A binder for this site on a DUF6886 family protein from Phenylobacterium faces a problem of mixed chemistry. Hydrophobic side chains on β-strands lie beside helices and loops bearing polar and charged groups, and covering them means giving each buried polar group a replacement for the water it loses. Our binder is a nanobody. However plausible they seem, all structures and binding effects here are computed, not measured.

The target sequence is: MRPRLFHVSEDSTIARFEPRPVPSPDSGIAGLAVWAVAESYLPNYLLPRDCPRVCFRAGPNTSRLDRDRFLGAADRIVAFEAAWLDRVRAVKLALYGMPGDVFEEVLPHAGYWISRRTLEPSGVGIVDDALSTIVMSGTEVRILQDFWTLSDAVAASTMQFSIIRKRGAQSRRG

The starting nanobody, numbered sequentially along its chain, is: EVQLVESGGGLVQAGGSLRLSCVASGITSSTSSTAWYRQPPGNERDWVATIYPRAQLYADSVKGRFTVSRDNAKNTLYLQMNSLEPEDTATYYCWDSDRKIWGQGTLVTVSS

A model of the two together, with the target as the first chain:
């Protein structure tokens, strides 16, 4: 029943993962941790580290109206700014398989799992074509001229969502 | 209903090669990972390799010797095994993580 867990990094040379402080004012996660994400959330992370992104899907509380408004026929969306397109196309990511037995789920709606132990990955692979990998995982990619219109609308909706690295998005100015 | 059928196992001399196939039948529109595991005689199943869309992961014991690949048009997962060693002797299984099903297995015996 445990999902396959992954850690994504631009550093392909990690032999050991050491627990690090968790930035966590609203999560209840304290102390040092190693992060992993469940396979179904992996597409949210197949982008350059600093790339701002809006990720969403239908969750248990998503209204039919919001599902129709935001998803259409898609199951999952990952959206990022057009300014990042060349970097997304060029990025090389290491995809680390993580030993599930030492992890616990902490944010089910976000697919986040943590471990308190120093650990070695169970395997590693390279993603050379992030865009194709996201799409082939069953995730629709949206390339945005304006991050904030979609980000604000999704955050005010009943969608299940993650908005990652939003501080790096282009300014709201018109 | 989805079924996984492995084939390609057999007896091979140390240093030799084999190619295993895992054919998925039924409704198999999957976008998640599929994996190879192996069960040595008298032991638990061990993970061998995983294929995620456009990415492949390997256990340290097989890295550099085994290659996993997929032909989506045929719904077939492959495991190319080179430089086989006696410790690679095992029943090899494929696993579909979305459907949580195993294949029946195919026996690989590597003799010295």
């Amino acid at each position: 029943m445990r999902p396959r867990l992954f850690h994504v990094s631009e550093d392909s040379t990690i032999a050991r993962f050491e627990p690090r402080p968790v930035p966590s004012p609203d999560s209840g996660i304290a102390g040092l941790a190693v992060w992993a994400v469940a396979e179904s959330y992996l597409p949210n992370y197949l982008l350059p580290r600093d790339c701002p992104r809006v990720c969403f899907r239908a969750g248990p509380n998503t209204s039919r109206l919001d599902r129709d408004r935001f998803l259409g026929a898609a199951d999952r969306i990952v959206a990022f700014e057009a300014a990042w397109l060349d970097r997304v196309r060029a990025v090389k990511l290491a995809l680390y398989g993580m030993p599930g037995d030492v992890f616990e789920e902490v944010l089910p709606h976000a697919g986040y799992w943590i471990s308190r132990r120093t650990l070695e990955p169970s395997g590693v692979g390279i993603v050379d074509d992030a865009l194709s990998t996201i799409v082939m995982s069953g995730t629709e990619v949206r390339i945005l001229q304006d991050f904030w219109t979609l980000s604000d609308a999704v955050a005010a909706s009943t969608m299940q969502f993650s908005i990652i690295r939003k501080r790096g998005a282009q300014s709201r100015r018109g | 209903e989805v079924q996984l059928v492995e084939s390609g196992g057999g007896l091979v001399q140390a240093g030799g090669s084999l190619r295993l196939s895992c054919v998925a039948s039924g409704i198999t529109s999957s976008t998640s990972s599929t994996a190879w595991y192996r069960q040595p005689p008298g032991n638990e199943r061990d993970w061998v390799a995983t294929i995620y869309p456009r990415a492949q992961l390997y256990a340290d014991s097989v890295k550099g010797r085994f290659t996993v690949s997929r032909d989506n048009a045929k719904n077939t997962l492959y495991l190319q095994m080179n430089s086989l060693e006696p410790e690679d002797t095992a029943t090899y299984y494929c696993w579909d993580s979305d459907r949580k099903i195993w294949g029946q297995g195919t026996l690989v015996t590597v003799s010295s």

At the start, the binder's CDR2 loop supplies much of the interface. Its Y52, P53 and R54 meet the target's helices, while its L57 lies on the strands. In CDR1, S33 hydrogen-bonds to target R4 and E39. Each mutant is made from the running best and compared with it.

We begin with S32N, R54I, L57K and S97G together. Binder R54 forms a salt bridge with target D129 and lies along S132, T133 and M136, while binder L57 rests on target F6, L95 and V124. In CDR1, S32 has no steady partner; in CDR3, S97 grazes target R4 and E39. The mutant is predicted to bind far more weakly and cannot be placed reliably. Losing a salt bridge and putting a charge on a hydrophobic patch are both plausible causes, but we cannot separate them.

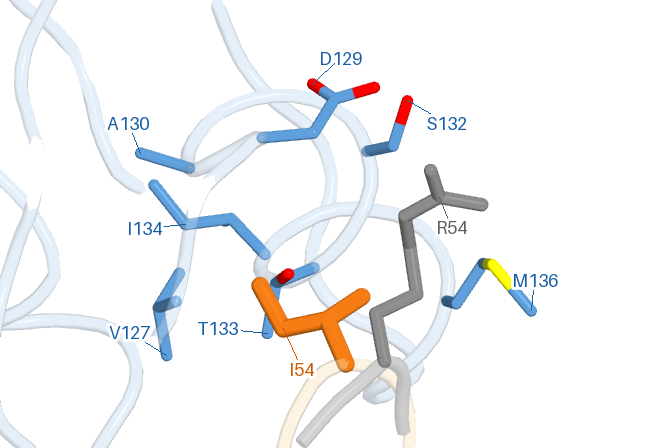
R54I laid onto the earlier pose near target D129, S132, T133 and M136, with the old side chain gray, the new one orange and target residues blue. These views use one predicted model apiece and draw its polar contacts as dashes; the text goes by what most predictions agree on, which may be fewer bonds.

Q56L replaces a CDR2 glutamine that only brushes target V124 and G125. The predicted effect is strongly negative, and the pose becomes uncertain. Such faint contacts do not explain the loss.

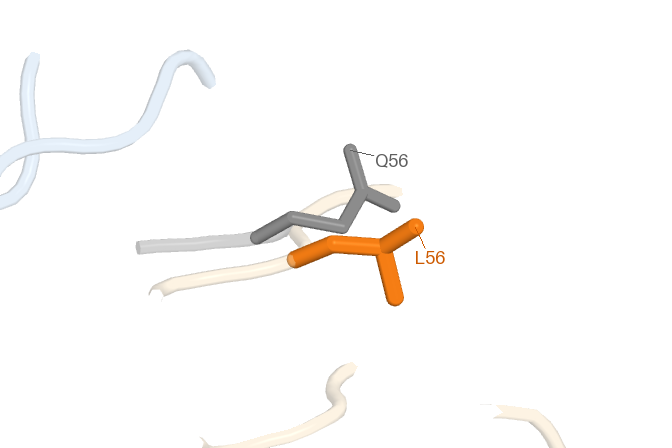
Q56L, with no target residue near enough to be drawn.

P53L changes the CDR2 proline resting against M136 on a target helix. This is a poorer predicted binder, with no dependable pose. Leucine may be too bulky for the space beside the helix.

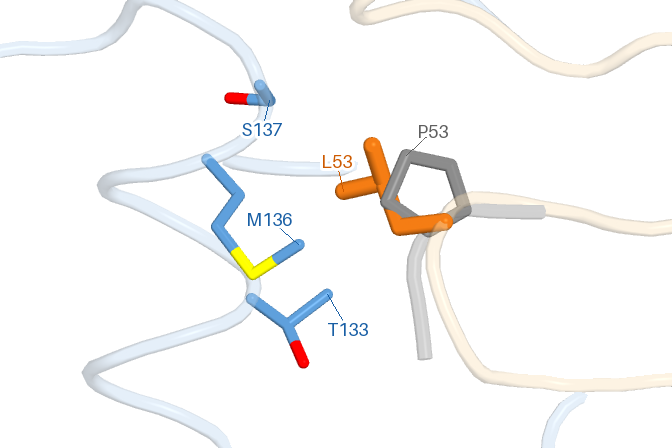
P53L beside target T133, M136 and S137.

L57I moves the branch point of the side chain that sits on target F6, L95 and V124. The substitution is computed to be favorable and enters the running best. Isoleucine keeps those partners and adds target G125. Elsewhere, binder Y37, W47 and P53 gain contact with target M1, R4 and S137, respectively, although binder S33 loses its hydrogen bond to R4. Branching nearer the backbone probably fits this strand surface better while preserving hydrophobic character.

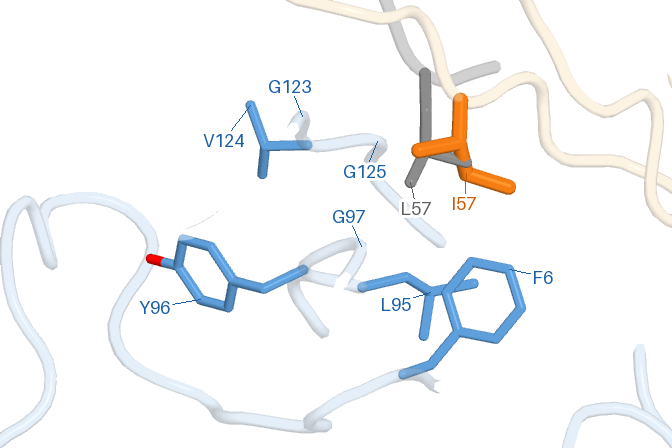
L57I among target F6, L95, V124 and G125.

P53S alters the proline that now touches target M136 and S137. This mutant is predicted to bind far more tightly and becomes the running best. Serine retains both contacts, settles against target T133 and hydrogen-bonds to its backbone. Binder Y52 also reaches target S137 and binder K63 reaches V124, while binder R54 leaves M136. The likely advantage is a small hydrogen-bond donor close to the helix, something proline cannot provide.

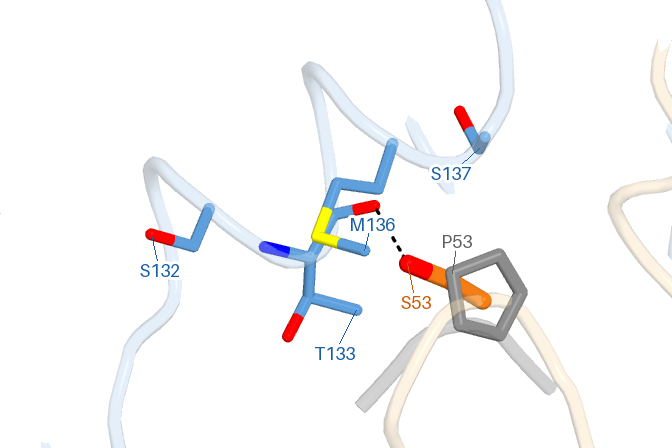
P53S beside target S132, T133, M136 and S137.

Next come S33V, Y52N, R54Y and A59G. Binder S33 hydrogen-bonds to target E39, Y52 lies against target E39, L42, T133 and S137, R54 pairs with target D129, and A59 skims target S122 and G123. By the model, this combination is much less likely to bind. The nanobody adopts a different pose, with its N52 bonding to the backbone of target S157 and M159, and its Y54 near target P60 and N61. These new contacts probably reflect the loss of the original anchors, so do not mistake them for progress.

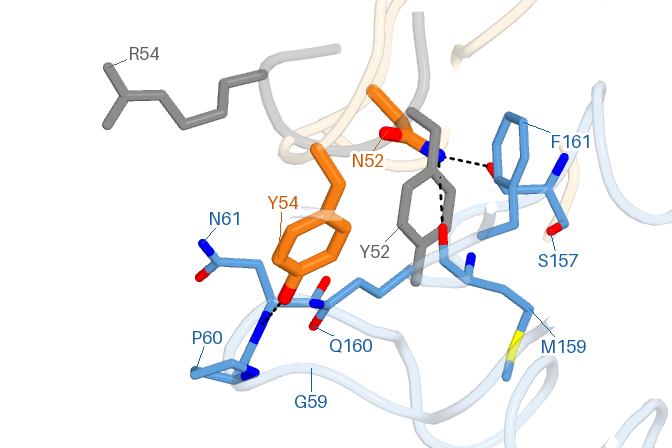
R54Y and Y52N near target P60, N61, S157 and M159, with the old binder laid onto the new pose.

A55V enlarges a CDR2 residue that scarcely reaches target I126 and V127. Predicted binding is essentially unchanged, so alanine stays. Valine contacts target L95 and G125 through V127, but the backbone hydrogen bonds from binder Y58 to target V124 and binder D60 to target S122 disappear. The added packing may simply be offset by poorer backbone pairing.

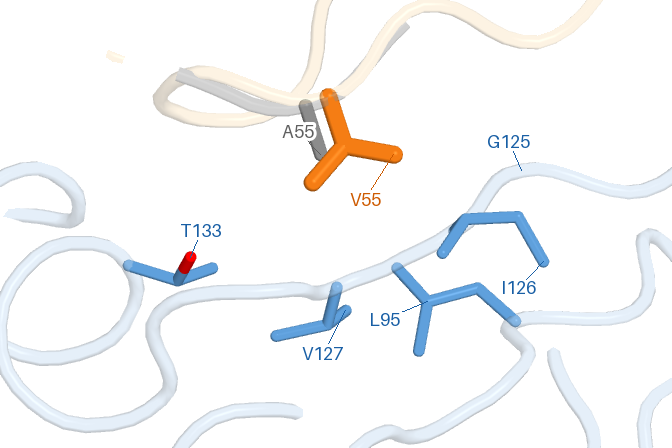
A55V near target L95, G125, I126 and V127.

I57S puts a small polar residue where isoleucine covers target F6, L95, V124 and G125. The result is a far poorer predicted binder with no reliable pose. Serine presumably has too little nonpolar surface to cover the patch.

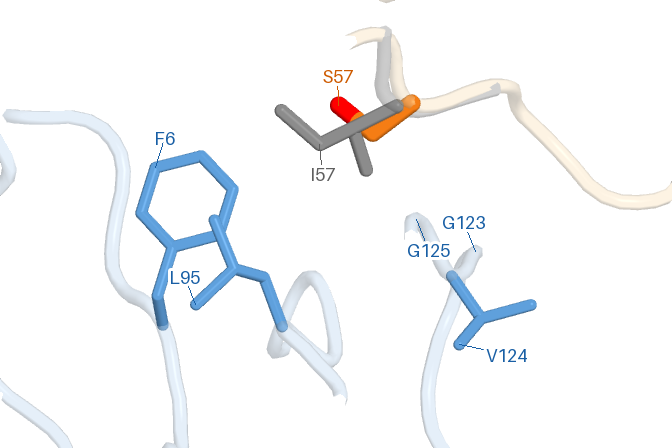
I57S laid onto the earlier pose near target F6, L95 and V124.

Another mutant combines S53E, R54K, Y58E and A59V in CDR2. Binder S53 and Y58 bond to the backbone of target T133 and V124, respectively; R54 engages target D129 and S132, and A59 lightly touches the strand. The set is computed to be highly unfavorable. E53 still lies on the helix but lacks the hydrogen bond, and K54 touches only target M136. Positions 58 and 59 keep their contacts, so suspicion falls on the helix-facing pair. Notice that keeping a positive charge does not guarantee keeping a salt bridge.

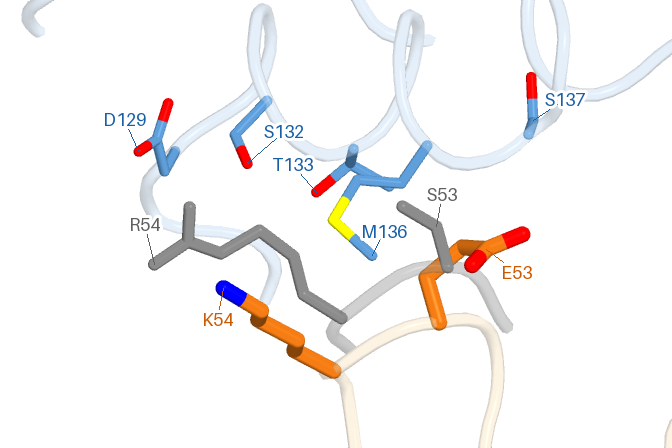
S53E and R54K beside target D129, S132, T133 and M136.

S53K exchanges the serine bonded to target T133 for a long, charged residue. Binding is predicted to be much weaker, and no pose is trustworthy. Together with the leucine and glutamate mutants, this suggests that position 53 suits a small side chain.

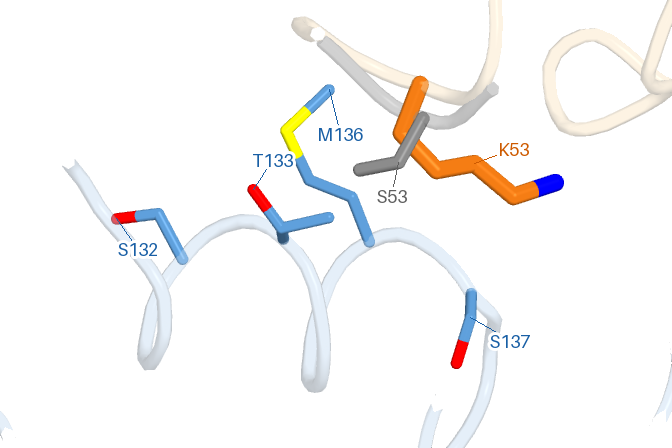
S53K beside target T133, M136 and S137.

S33Q lengthens the CDR1 residue that hydrogen-bonds to target E39. The predicted effect is large and negative. Glutamine touches E39 without forming that bond, and neighboring binder S32 loses contact with target S137. Although glutamine can donate hydrogen bonds, its amide probably sits too far out to use here.

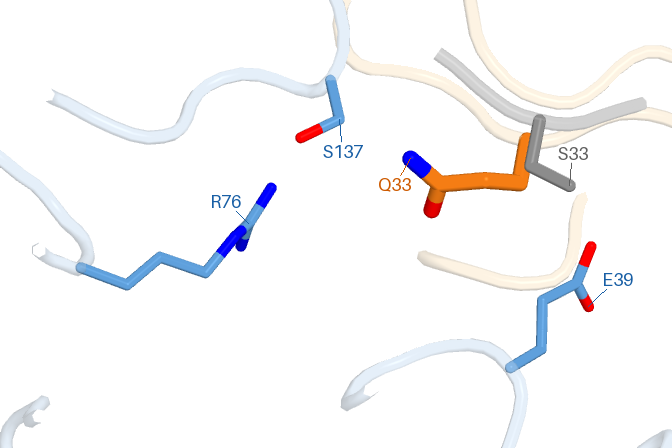
S33Q near target E39, R76 and S137.

Now consider S32N, S33L, Y52R and R54Y. The original residues touch target S137, bond to E39, lie across L42 and T133, and pair with D129, respectively. The model makes this mutant far less likely to bind and cannot settle on a pose. Several helix contacts are probably disrupted at once, and no single substitution can be blamed.

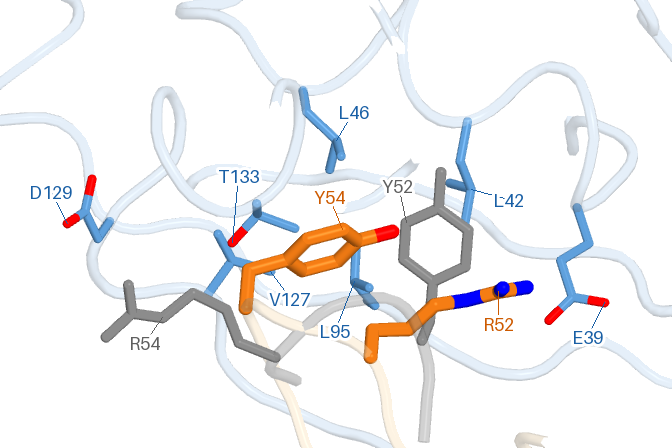
Y52R and R54Y laid onto the earlier pose near target E39, L42, D129 and T133.

I57T keeps the branching of the residue on target F6, L95, V124 and G125 but introduces a hydroxyl. It is predicted to bind far more weakly. Threonine touches all the same residues, so the contacts alone do not explain this. A likely cause is the cost of burying a hydroxyl against hydrophobic neighbors.

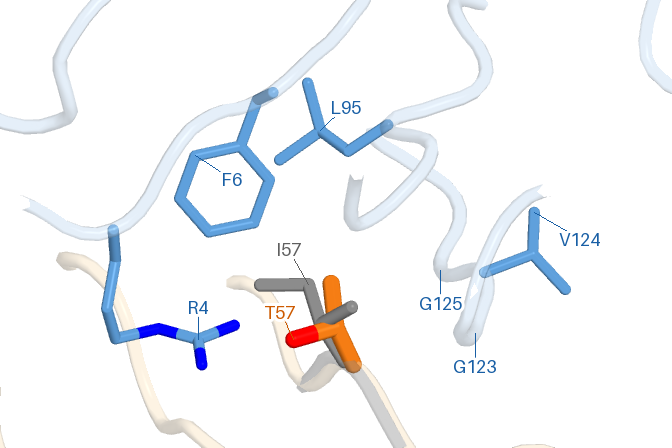
I57T among target F6, L95, V124 and G125.

Y52A removes the CDR2 ring that spans target E39, L42, T133 and S137. The substitution is computed to be very unfavorable, leaving the pose in doubt. Tyrosine probably fills a space between the helices that a methyl group would leave empty.

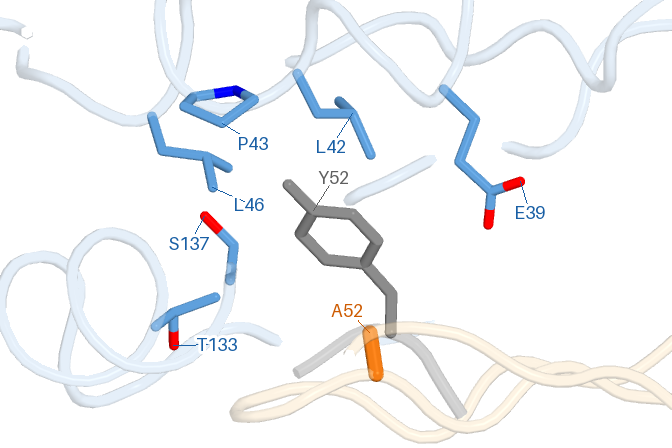
Y52A laid onto the earlier pose near target E39, L42, T133 and S137.

Q56T, I57V, Y58L and A59H rewrite the strand-facing stretch of CDR2. Binder I57 covers the hydrophobic patch, Y58 pairs through its backbone with target V124, and Q56 and A59 make only glancing contact. The predicted effect is positive, and all four substitutions join the running best. V57 contacts target F6, L95, G123 and V124, and binder T50 now reaches F6. The other new residues only graze the target, and position 58 loses its backbone bond. Valine preserves a branched, nonpolar shape that may let the loop settle differently, but the gain belongs to the group.

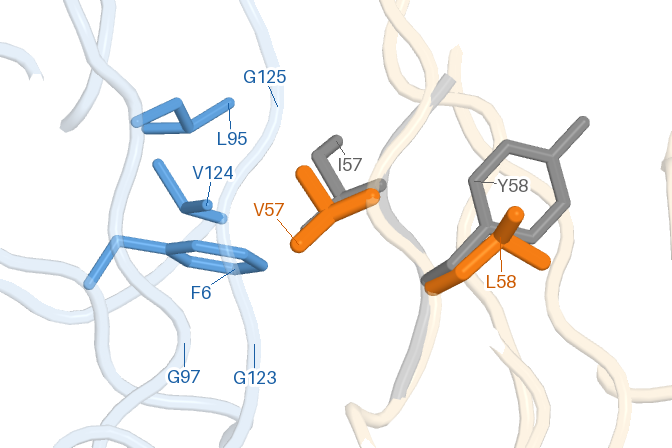
I57V and Y58L near target F6, L95, G123 and V124.

On this background come R54K, T56E, H59F and S97N. Binder R54 holds its salt bridge to target D129, S97 now hydrogen-bonds to target E39, and T56 and H59 brush the strand. This is a much poorer predicted binder. F59 gains packing against target S122, but K54 lacks the salt bridge, N97 lacks the hydrogen bond, and binder T50 and V57 both leave target F6. Those losses probably outweigh new hydrogen bonds from binder S33 and Y37 to target R4.

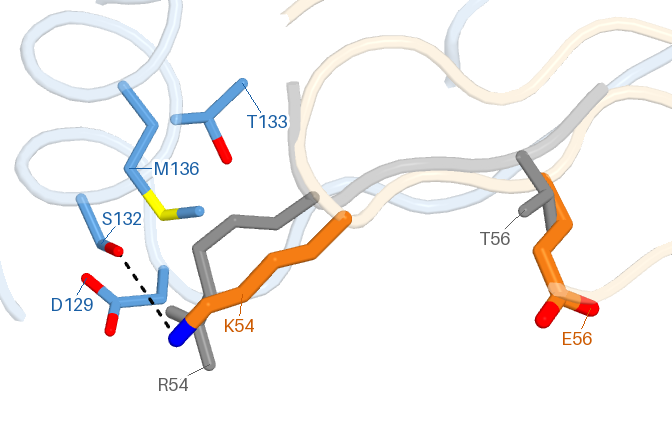
R54K and T56E, shown with target D129, S132, T133 and M136.

Take next S33N, T50G, Y52H and S53T. Binder S33 bonds to target E39, T50 touches target F6, Y52 spans the helices, and S53 bonds to target T133. Far weaker binding is predicted, with no convincing pose. Several of these substitutions look conservative, but together they may disturb closely fitted packing and hydrogen-bond geometry.

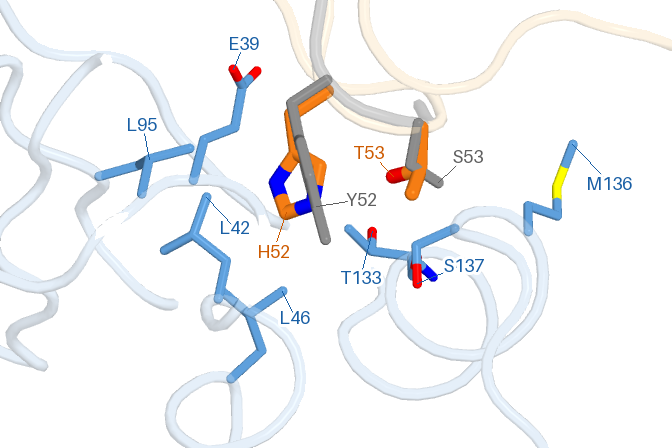
Y52H and S53T laid onto the earlier pose near target E39, L42, T133 and S137.

The overall best design carries P53S, Q56T, L57V, Y58L and A59H relative to the start. It is predicted to bind far more tightly than the starting nanobody, and its interface is modelled with confidence.

Its sequence is: EVQLVESGGGLVQAGGSLRLSCVASGITSSTSSTAWYRQPPGNERDWVATIYSRATVLHDSVKGRFTVSRDNAKNTLYLQMNSLEPEDTATYYCWDSDRKIWGQGTLVTVSS

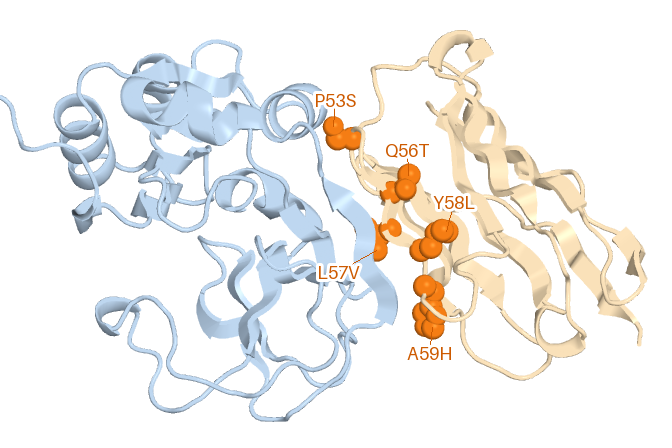
The whole final complex, with the target pale blue, the binder pale orange and side chains that differ from the start as orange spheres.

The predictions favor a binder whose CDR2 serves both the target's strands and its helices. On the strands, position 57 needs a nonpolar side chain against target F6, L95 and V124: isoleucine improves on leucine, and valine suits the final combination. On the helices, the model favors tyrosine at 52 and a small serine at 53 that bonds to the backbone of target T133. Arginine at 54 appears to be the preferred partner for target D129, although it is only ever replaced alongside other residues. Serines at binder positions 33 and 97 supply hydrogen bonds to target E39, with firmer evidence for 33. Around this core, binder Y37, W95 and W102 contact target M1, W47 meets target R4, and D60 pairs with the backbone of target S122.

By the same predictions, avoid polar residues at 57, long side chains at 33 or 53, removal of the ring at 52, and leucine at 56. Extra packing seems to offer little when it comes at the cost of well-placed hydrogen bonds.